The starting design was an antibody Fv that sat across a mostly helical face of its target, a Rhodobacter phage tail assembly chaperone protein (E, or 41 or 14).

Target sequence: MSRRGEGEAAFTFKGADYRLVIDFNALADFEDQIGENAFARLDRSLDVPLTAVEQRAFLWAALRDQHPQIDLRAAGKMVKAGRLAFRAALASFLAEPETGEEEEEEEGAGESGGGK

Starting design: VH: QVQLQQSDAELVKPGASVKISCKASGYTYRILVIHWVKQKPEQGLEWIGYIYIKYGWTKYNEKFKGKATLTADKSSSTAYMQLNSLTSEDSAVYFCKMNNNDYWGQGTTLTVSS VL: DIVMTQSQKFMSTSLGNRVSVTCKASQNVKENLAWFQQKPGQSPKTLIYSASKRHSGVPDRFTGSGSGTDFTLTINNVQSEDLAEYFCQQDFSSPETFGGGTKLEIK

The two are predicted to dock like this:
């Protein structure tokens, strides 16, 4: 089910598999697209959900590592299909280790735990 | 209870360096980003930069590049700010704070005096 | 850099009155604005975030309003413990910047 690294997830759209990677570059690309501080915006997303434009921008940014040929408009067509995978990737990217005090552990617990 | 505990006040000589710490505890936020802020009475509040503790990612106010270096120890949820080549203009109270919440550290007073 | 301007450095009022502290941004910051209270000798405390949302534990006599470039912090029924300095801050873009502050005196 969720045998992927932190900030990673996969989904299927029109019979093809797509892989999401939320890393430093994805965050930077998202910040460039929305024109404002990404961490500040993400913190507020619990109160003010991301707009359709912002969702597209972040999905696009997360696709670039594995699918650099996908542009913003193409990513926009995938938002609905990729919504759960994107939320899982984001949640695992933001999560703190449950019991670990040292390093980030790759745990297989990347299920429906939306960022808290 | 959420708490940001900063290291004690420092009295140092010009040209020295200092490292101020900020330990976070009791938090439940999913994003632990620590910001650093300088306060001088006549100059108000200035944002220095932030660090995302989980990965050590930083962003700096251009004004403080070269003056401040932000680091973190993820295992202890502690952020650090090193200030280099100190002058009297660096004398101030320095605060850490969490991103998008009301939790500020108690402040660390730095006095640079010959 | 986005300049945050608080045009009144000092305000004086009496207990029970209503005061408004203003903050103007040099460019559109949407609702990405916070208000902080700092009492003498203390750390700042967040009152309002996202321009109008009260932080937990903040009395409802504090309200924030505005968006874009013009923002107001309103303190209704001023209490003696409201003696403090009030700052606005934008976190729309880096560098994040603060207003110069408004000191509230209570007679």
């Amino acid at each position: 089910m969720s045998r992927r690294g932190e900030g990673e997830a996969a989904f299927t759209f029109k019979g093809a598999d797509y892989r999401l990677v939320i890393d430093f570059n994805a965050l930077a690309d998202f910040e460039d697209q929305i024109g404002e501080n990404a961490f500040a915006r993400l913190d507020r997303s619990l109160d003010v959900p991301l707009t359709a434009v912002e969702q597209r921008a972040f999905l696009w940014a997360a696709l670039r590592d594995q699918h650099p040929q996908i542009d913003l408009r193409a990513a926009g067509k995938m938002v609905k299909a990729g919504r759960l995978a994107f939320r899982a990737a984001l949640a695992s990217f933001l999560a703190e280790p449950e019991t670990g005090e040292e390093e980030e552990e790759e745990e297989g617990a990347g299920e429906s735990g939306g960022g808290k | 209870q959420v708490q940001l505990q900063q290291s004690d006040a420092e009295l140092v000589k010009p040209g020295a360096s200092v490292k101020i710490s900020c330990k976070a505890s009791g938090y439940t936020y999913r994003i632990l980003v620590i910001h650093w802020v300088k306060q001088k009475p006549e100059q108000g509040l200035e944002w220095i930069g932030y660090i995302y503790i989980k990965y050590g990612w930083t962003k700096y106010n251009e004004k403080f590049k070269g003056k401040a270096t932000l680091t973190a120890d993820k295992s202890s949820s502690t952020a650090y700010m090193q200030l280099n080549s100190l002058t009297s203009e660096d004398s101030a109270v320095y605060f850490c704070k969490m991103n998008n919440n009301d939790y500020w550290g108690q402040g660390t007073t730095l006095t640079v005096s010959s | 850099d986005i300049v945050m301007t608080q045009s009144q450095k000092f305000m004086s009022t009496s207990l029970g009155n209503r005061v408004s502290v203003t903050c103007k941004a040099s460019q559109n910051v949407k609702e990405n604005l916070a208000w902080f209270q700092q009492k003498p000798g203390q750390s700042p405390k967040t009152l309002i975030y996202s321009a109008s949302k009260r932080h937990s534990g903040v009395p409802d006599r504090f309200t924030g309003s505005g968006s874009g470039t013009d923002f107001t912090l309103t303190i209704n029924n001023v209490q003696s413990e409201d003696l403090a300095e009030y700052f606005c801050q934008q976190d729309f873009s880096s560098p994040e910047t603060f207003g110069g502050g408004t000191k509230l005196e209570i007679k």

All structures and binding outcomes here were computed, and none was measured. Numbering runs sequentially along each chain.

The heavy chain's first two CDR loops covered a hydrophobic patch around target Phe39, Phe93 and Leu94, while CDR-H3 hydrogen-bonded to target Asp43. The light chain met a more polar surface at target Glu36, Asn37 and Arg44.

The first variant, with methionine in place of heavy Ile31, tryptophan in place of heavy Tyr52 and glutamate in place of light Asn32, was predicted to bind far more weakly. Ile31 and Tyr52 had both rested against target Phe39, and Asn32 had hydrogen-bonded to target Glu36. No reliable pose emerged, so crowding and repulsion between glutamates were only plausible explanations.

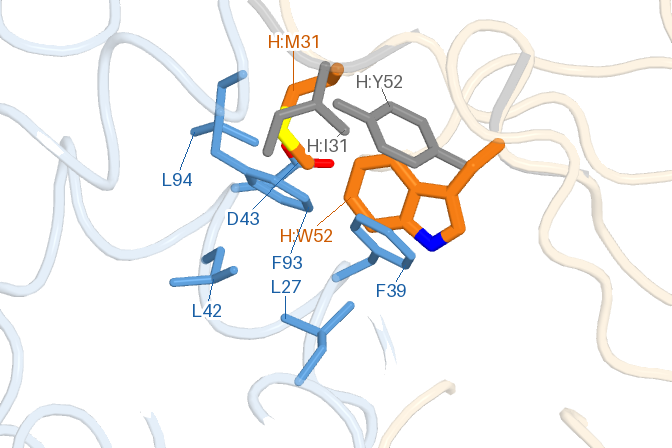
Methionine in place of heavy Ile31 and tryptophan in place of heavy Tyr52 are overlaid on the earlier pose, with old side chains gray, new ones orange and target residues, including Phe39 and Phe93, blue. Each close-up shows one of several predicted models, with close polar atoms joined by dashes; some don't hold up in repeat predictions, and the text doesn't count them.

Serine in place of heavy Asn100 increased predicted affinity and was kept. The asparagine had hydrogen-bonded to target Asp43 and the Ala40 backbone, whereas serine only grazed Ala40. However, the pose shifted and heavy Asn99 came to lie against Asp43, so the smaller side chain may have let the loop settle better.

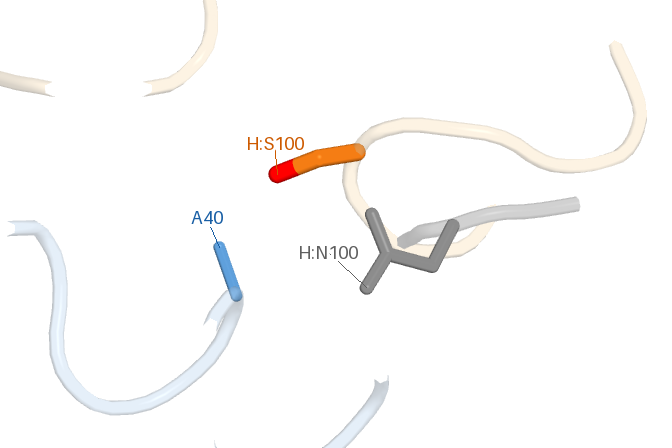
Serine in place of heavy Asn100 is shown by target Ala40, with the old binder overlaid on the new pose.

With valine in place of heavy Lys54, predicted affinity decreased sharply. This CDR-H2 lysine had formed a salt bridge with target Glu6 and hydrogen bonds to the backbone of target Ser92, Phe93 and Ala95. Valine lacked both the reach and the charged amine, probably explaining why the variant could not be placed confidently.

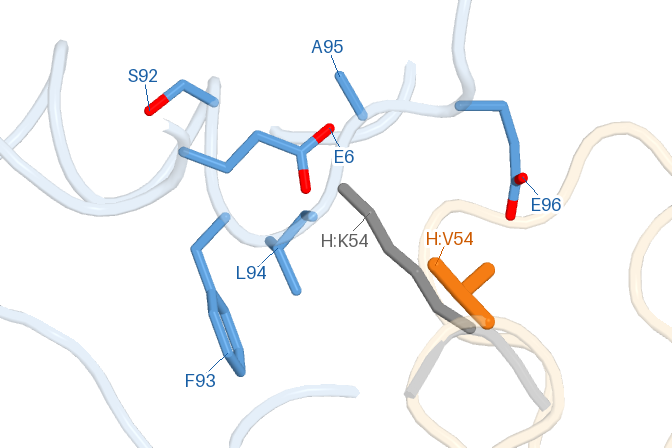
Valine in place of heavy Lys54 is overlaid on the earlier pose near target Glu6, Ser92, Phe93 and Ala95.

Isoleucine in place of heavy Tyr29, arginine in place of heavy Ile31 and tyrosine in place of light Glu96 were together computed to be strongly unfavorable. Only Ile31 had made substantial contact, with target Phe39, Leu42 and Leu94. A charge in that greasy site was the natural suspect, but it was not tested alone, and the model gave no dependable pose.

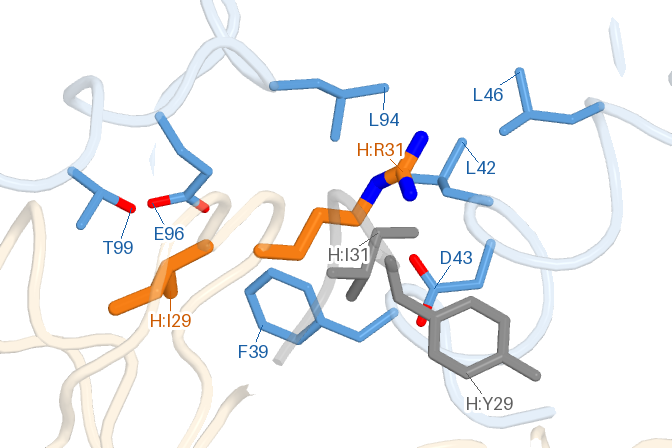
Arginine in place of heavy Ile31 and isoleucine in place of heavy Tyr29 appear with target Phe39, Leu42 and Leu94.

A variant with lysine in place of both heavy Tyr27 and heavy Leu32 was predicted to bind more tightly, and became the best design so far. Neither original CDR-H1 residue had held a consistent contact. Now Lys32 lay against target Glu96, and Lys27 brushed target Glu102, Glu105 and Glu107. In the shifted pose, heavy Arg30 gained a salt bridge to target Asp43 and a hydrogen bond to its backbone. Positive charge probably suited these acidic surroundings, though neither lysine could be credited separately.

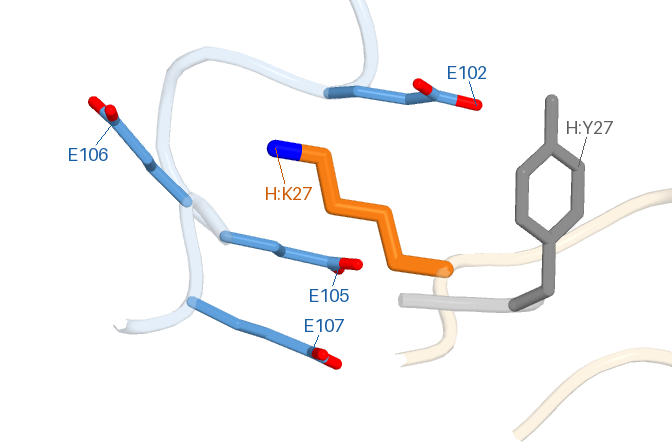
Lysine in place of heavy Tyr27 is shown near target Glu102, Glu105 and Glu107, with the old binder overlaid on the new pose.

Phenylalanine in place of heavy Tyr52 left predicted affinity about the same and was not adopted. The ring stayed against target Phe39 and Phe93 but lost its hydrogen bond to the Phe93 backbone, and heavy Arg30 lost its packing with target Asp43. The ring apparently mattered more than its hydroxyl.

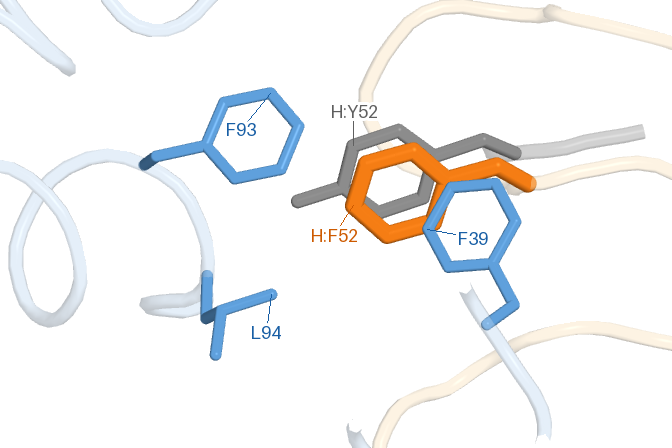
Phenylalanine in place of heavy Tyr52 appears with target Phe39, Phe93 and Leu94.

Phenylalanine in place of heavy Tyr29 was computed to be neutral and was set aside. Tyrosine had leaned on target Leu46 and Gly108, while phenylalanine only skimmed Leu46, suggesting that those contacts contributed little.

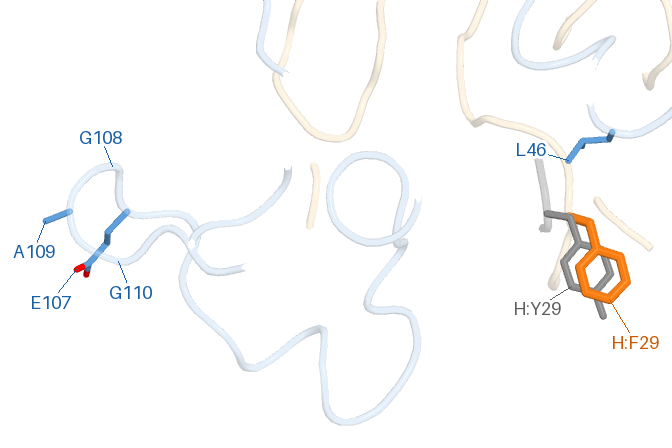
Phenylalanine in place of heavy Tyr29 is drawn with target Leu46 and Gly108.

Valine in place of heavy Arg30, with glutamate in place of heavy Ile31, greatly decreased predicted affinity. Arginine's salt bridges to target Asp43 and Asp47 vanished, as did isoleucine's packing against target Phe39 and Leu42. The binder shifted, leaving the glutamate against target Leu94 and Glu96. A new salt bridge from heavy Lys32 to Glu96 apparently could not compensate.

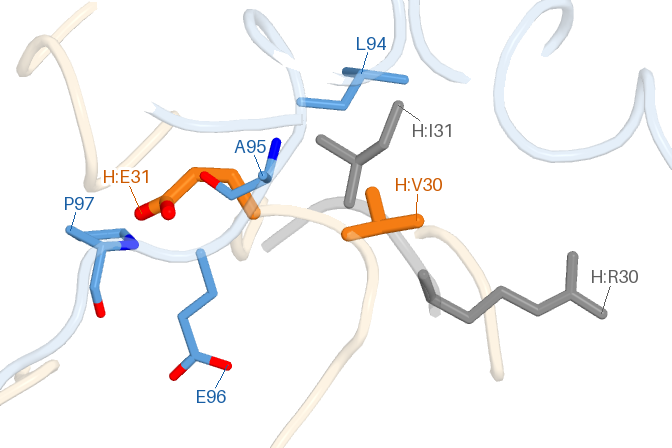
Valine in place of heavy Arg30 and glutamate in place of heavy Ile31 appear near target Leu94 and Glu96, with the old binder overlaid on the new pose.

Serine in place of heavy Thr28 made no real difference to predicted affinity and was dropped. Neither side chain engaged the target consistently.

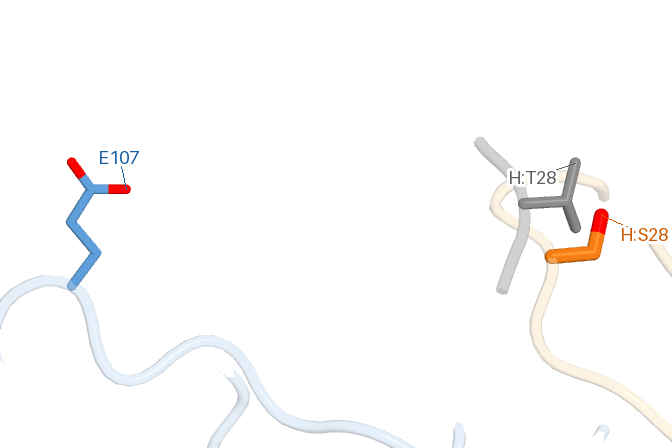
Serine in place of heavy Thr28 is drawn with target Glu107.

With glutamine in place of light Ser50, predicted binding was essentially unchanged, so serine stayed. The longer CDR-L2 side chain turned a glancing contact with target Arg44 into closer packing, without evident benefit.

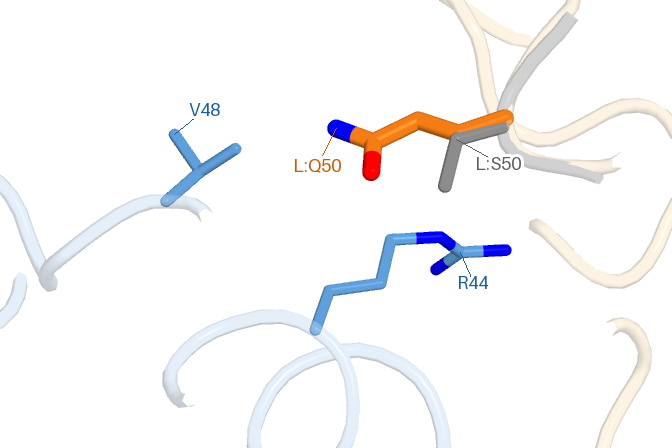
Glutamine in place of light Ser50 appears with target Arg44 and Val48.

A variant combining lysine in place of heavy Ile31, alanine in place of heavy Ser100 and glutamate in place of light Tyr49 was predicted to bind much more weakly. Isoleucine's hydrophobic packing disappeared, along with faint contacts from Ser100 to target Asp43 and from Tyr49 to target Asp47. The pose moved and heavy Arg30 let go of Asp43, although light Lys53 gained a salt bridge to Asp47. Losing Ile31 was again a plausible but unproven cause.

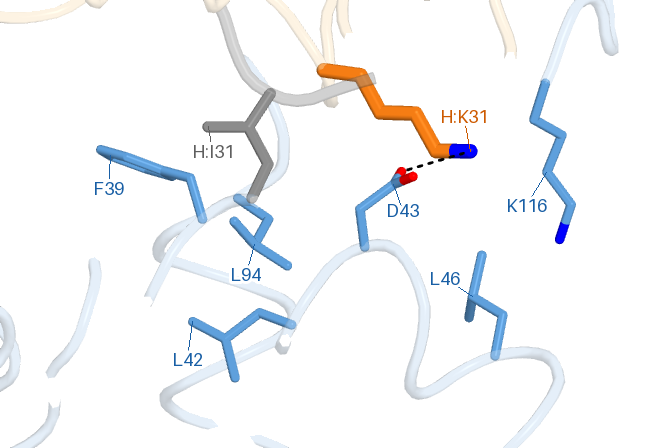
Lysine in place of heavy Ile31 is shown with target Phe39, Leu42, Asp43 and Leu94.

Phenylalanine in place of both heavy Tyr29 and heavy Tyr52, plus proline in place of light framework Tyr49, was computed to be favorable, and all three changes were carried forward. Phe52 kept its aromatic packing, Phe29 grazed target Leu46, and proline lightly touched target Arg44 where tyrosine had brushed Asp47. Heavy Asn99 gained a hydrogen bond to target Asp43, and light Ser50 settled against Arg44. Since each phenylalanine had been neutral alone, the proline or the combination may have adjusted the fit indirectly.

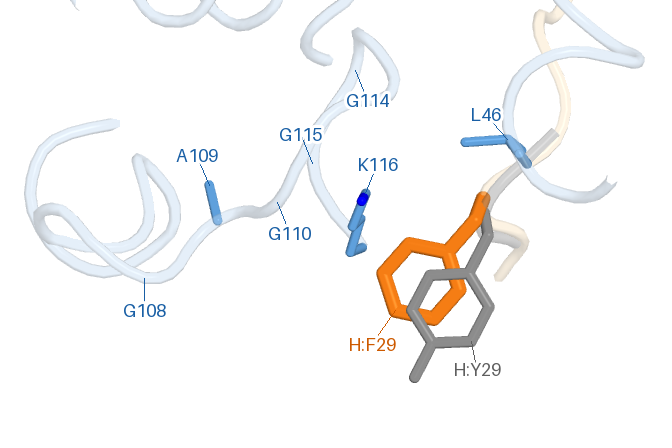
Phenylalanine in place of heavy Tyr29 appears with target Leu46, Gly108 and Ala109.

Leucine in place of heavy Tyr50, glutamate in place of heavy Tyr55 and asparagine in place of light Phe92 decreased predicted affinity steeply against the best design so far. Tyr55 had hydrogen-bonded to target Glu6 and rested on target Phe93, but glutamate put a like charge beside Glu6, presumably repelling it. Leucine still met target Phe39, and asparagine kept the backbone bond to target Asn37 while losing the packing against Glu36. The shifted pose also separated heavy Arg30 from target Asp43.

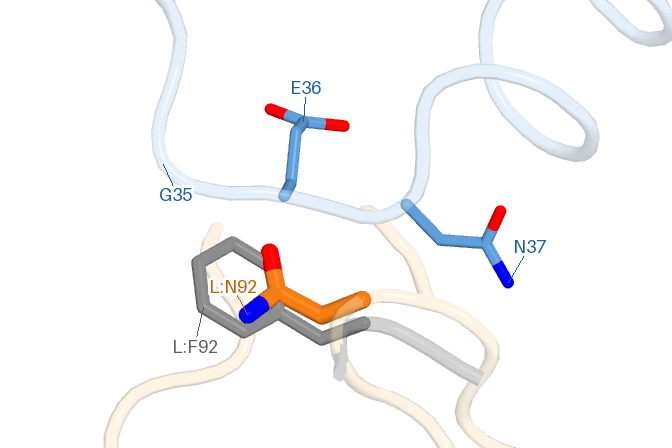
Asparagine in place of light Phe92 is drawn with target Gly35, Glu36 and Asn37.

Leucine in place of heavy Val33 was predicted to bind about equally well and was not retained. Both side chains lay against target Phe39, so the site seemed to tolerate extra bulk. New contacts from heavy Trp57 to Phe39 and from light Lys53 to target Asp47 brought no clear gain.

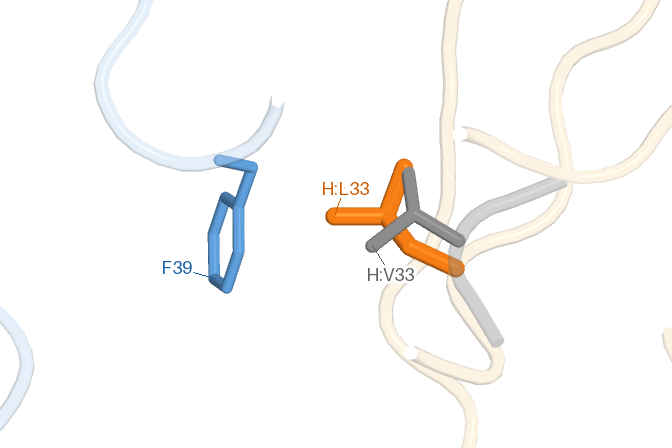
Leucine in place of heavy Val33 is shown beside target Phe39.

Isoleucine in place of heavy Tyr50, paired with tyrosine in place of heavy Asn99, was computed to be highly unfavorable. Isoleucine scarcely reached target Phe39, which the original ring had pressed against. The new tyrosine covered target Phe39, Ala40 and Asp43 but gave up asparagine's hydrogen bonds. Light Asp91 also lost its salt bridge to target Arg44, and light Ser94 its backbone bond to target Asn37. Added packing seemed a poor exchange for these polar contacts, though either change could have contributed.

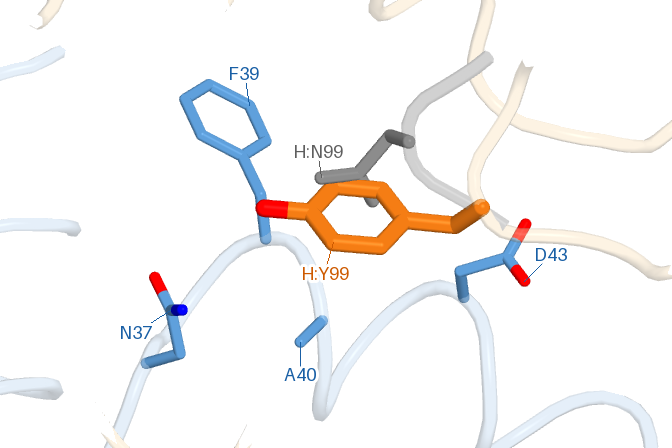
Tyrosine in place of heavy Asn99 appears with target Asn37, Phe39, Ala40 and Asp43.

The best design overall carried heavy Lys27, Phe29, Lys32, Phe52 and Ser100, plus light Pro49. It was predicted to bind far more tightly than the start, with a confidently modelled interface.

Final design: VH: QVQLQQSDAELVKPGASVKISCKASGKTFRIKVIHWVKQKPEQGLEWIGYIFIKYGWTKYNEKFKGKATLTADKSSSTAYMQLNSLTSEDSAVYFCKMNSNDYWGQGTTLTVSS VL: DIVMTQSQKFMSTSLGNRVSVTCKASQNVKENLAWFQQKPGQSPKTLIPSASKRHSGVPDRFTGSGSGTDFTLTINNVQSEDLAEYFCQQDFSSPETFGGGTKLEIK

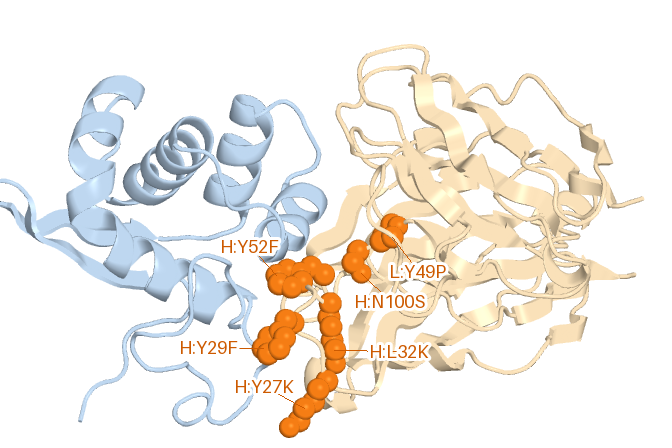
The whole final complex shows the target in pale blue, the binder in pale orange and the changed side chains as orange spheres.

The predictions favored hydrophobic cover for target Phe39, Phe93 and Leu94: isoleucine at heavy 31, valine or leucine at heavy 33, and aromatic rings at heavy 50, 52, 55 and 57. Around that patch they favored positive charge, with heavy Lys54 reaching target Glu6, heavy Arg30 bridging target Asp43 and Asp47, and CDR-H1 lysines facing the acidic tail. CDR-H3 fared best with asparagine at heavy 99 and a small serine at 100, while light Lys30, Asn32, Asp91 and Ser94 supplied polar partners for target Glu36, Asn37 and Arg44. The clearest change to avoid was valine at heavy 54. Charge at heavy 31, acid at heavy 55 or light 32, aliphatic residues at heavy 30 or 50, and bulk at heavy 99 also looked unfavorable in the predictions, though each was seen only alongside other changes.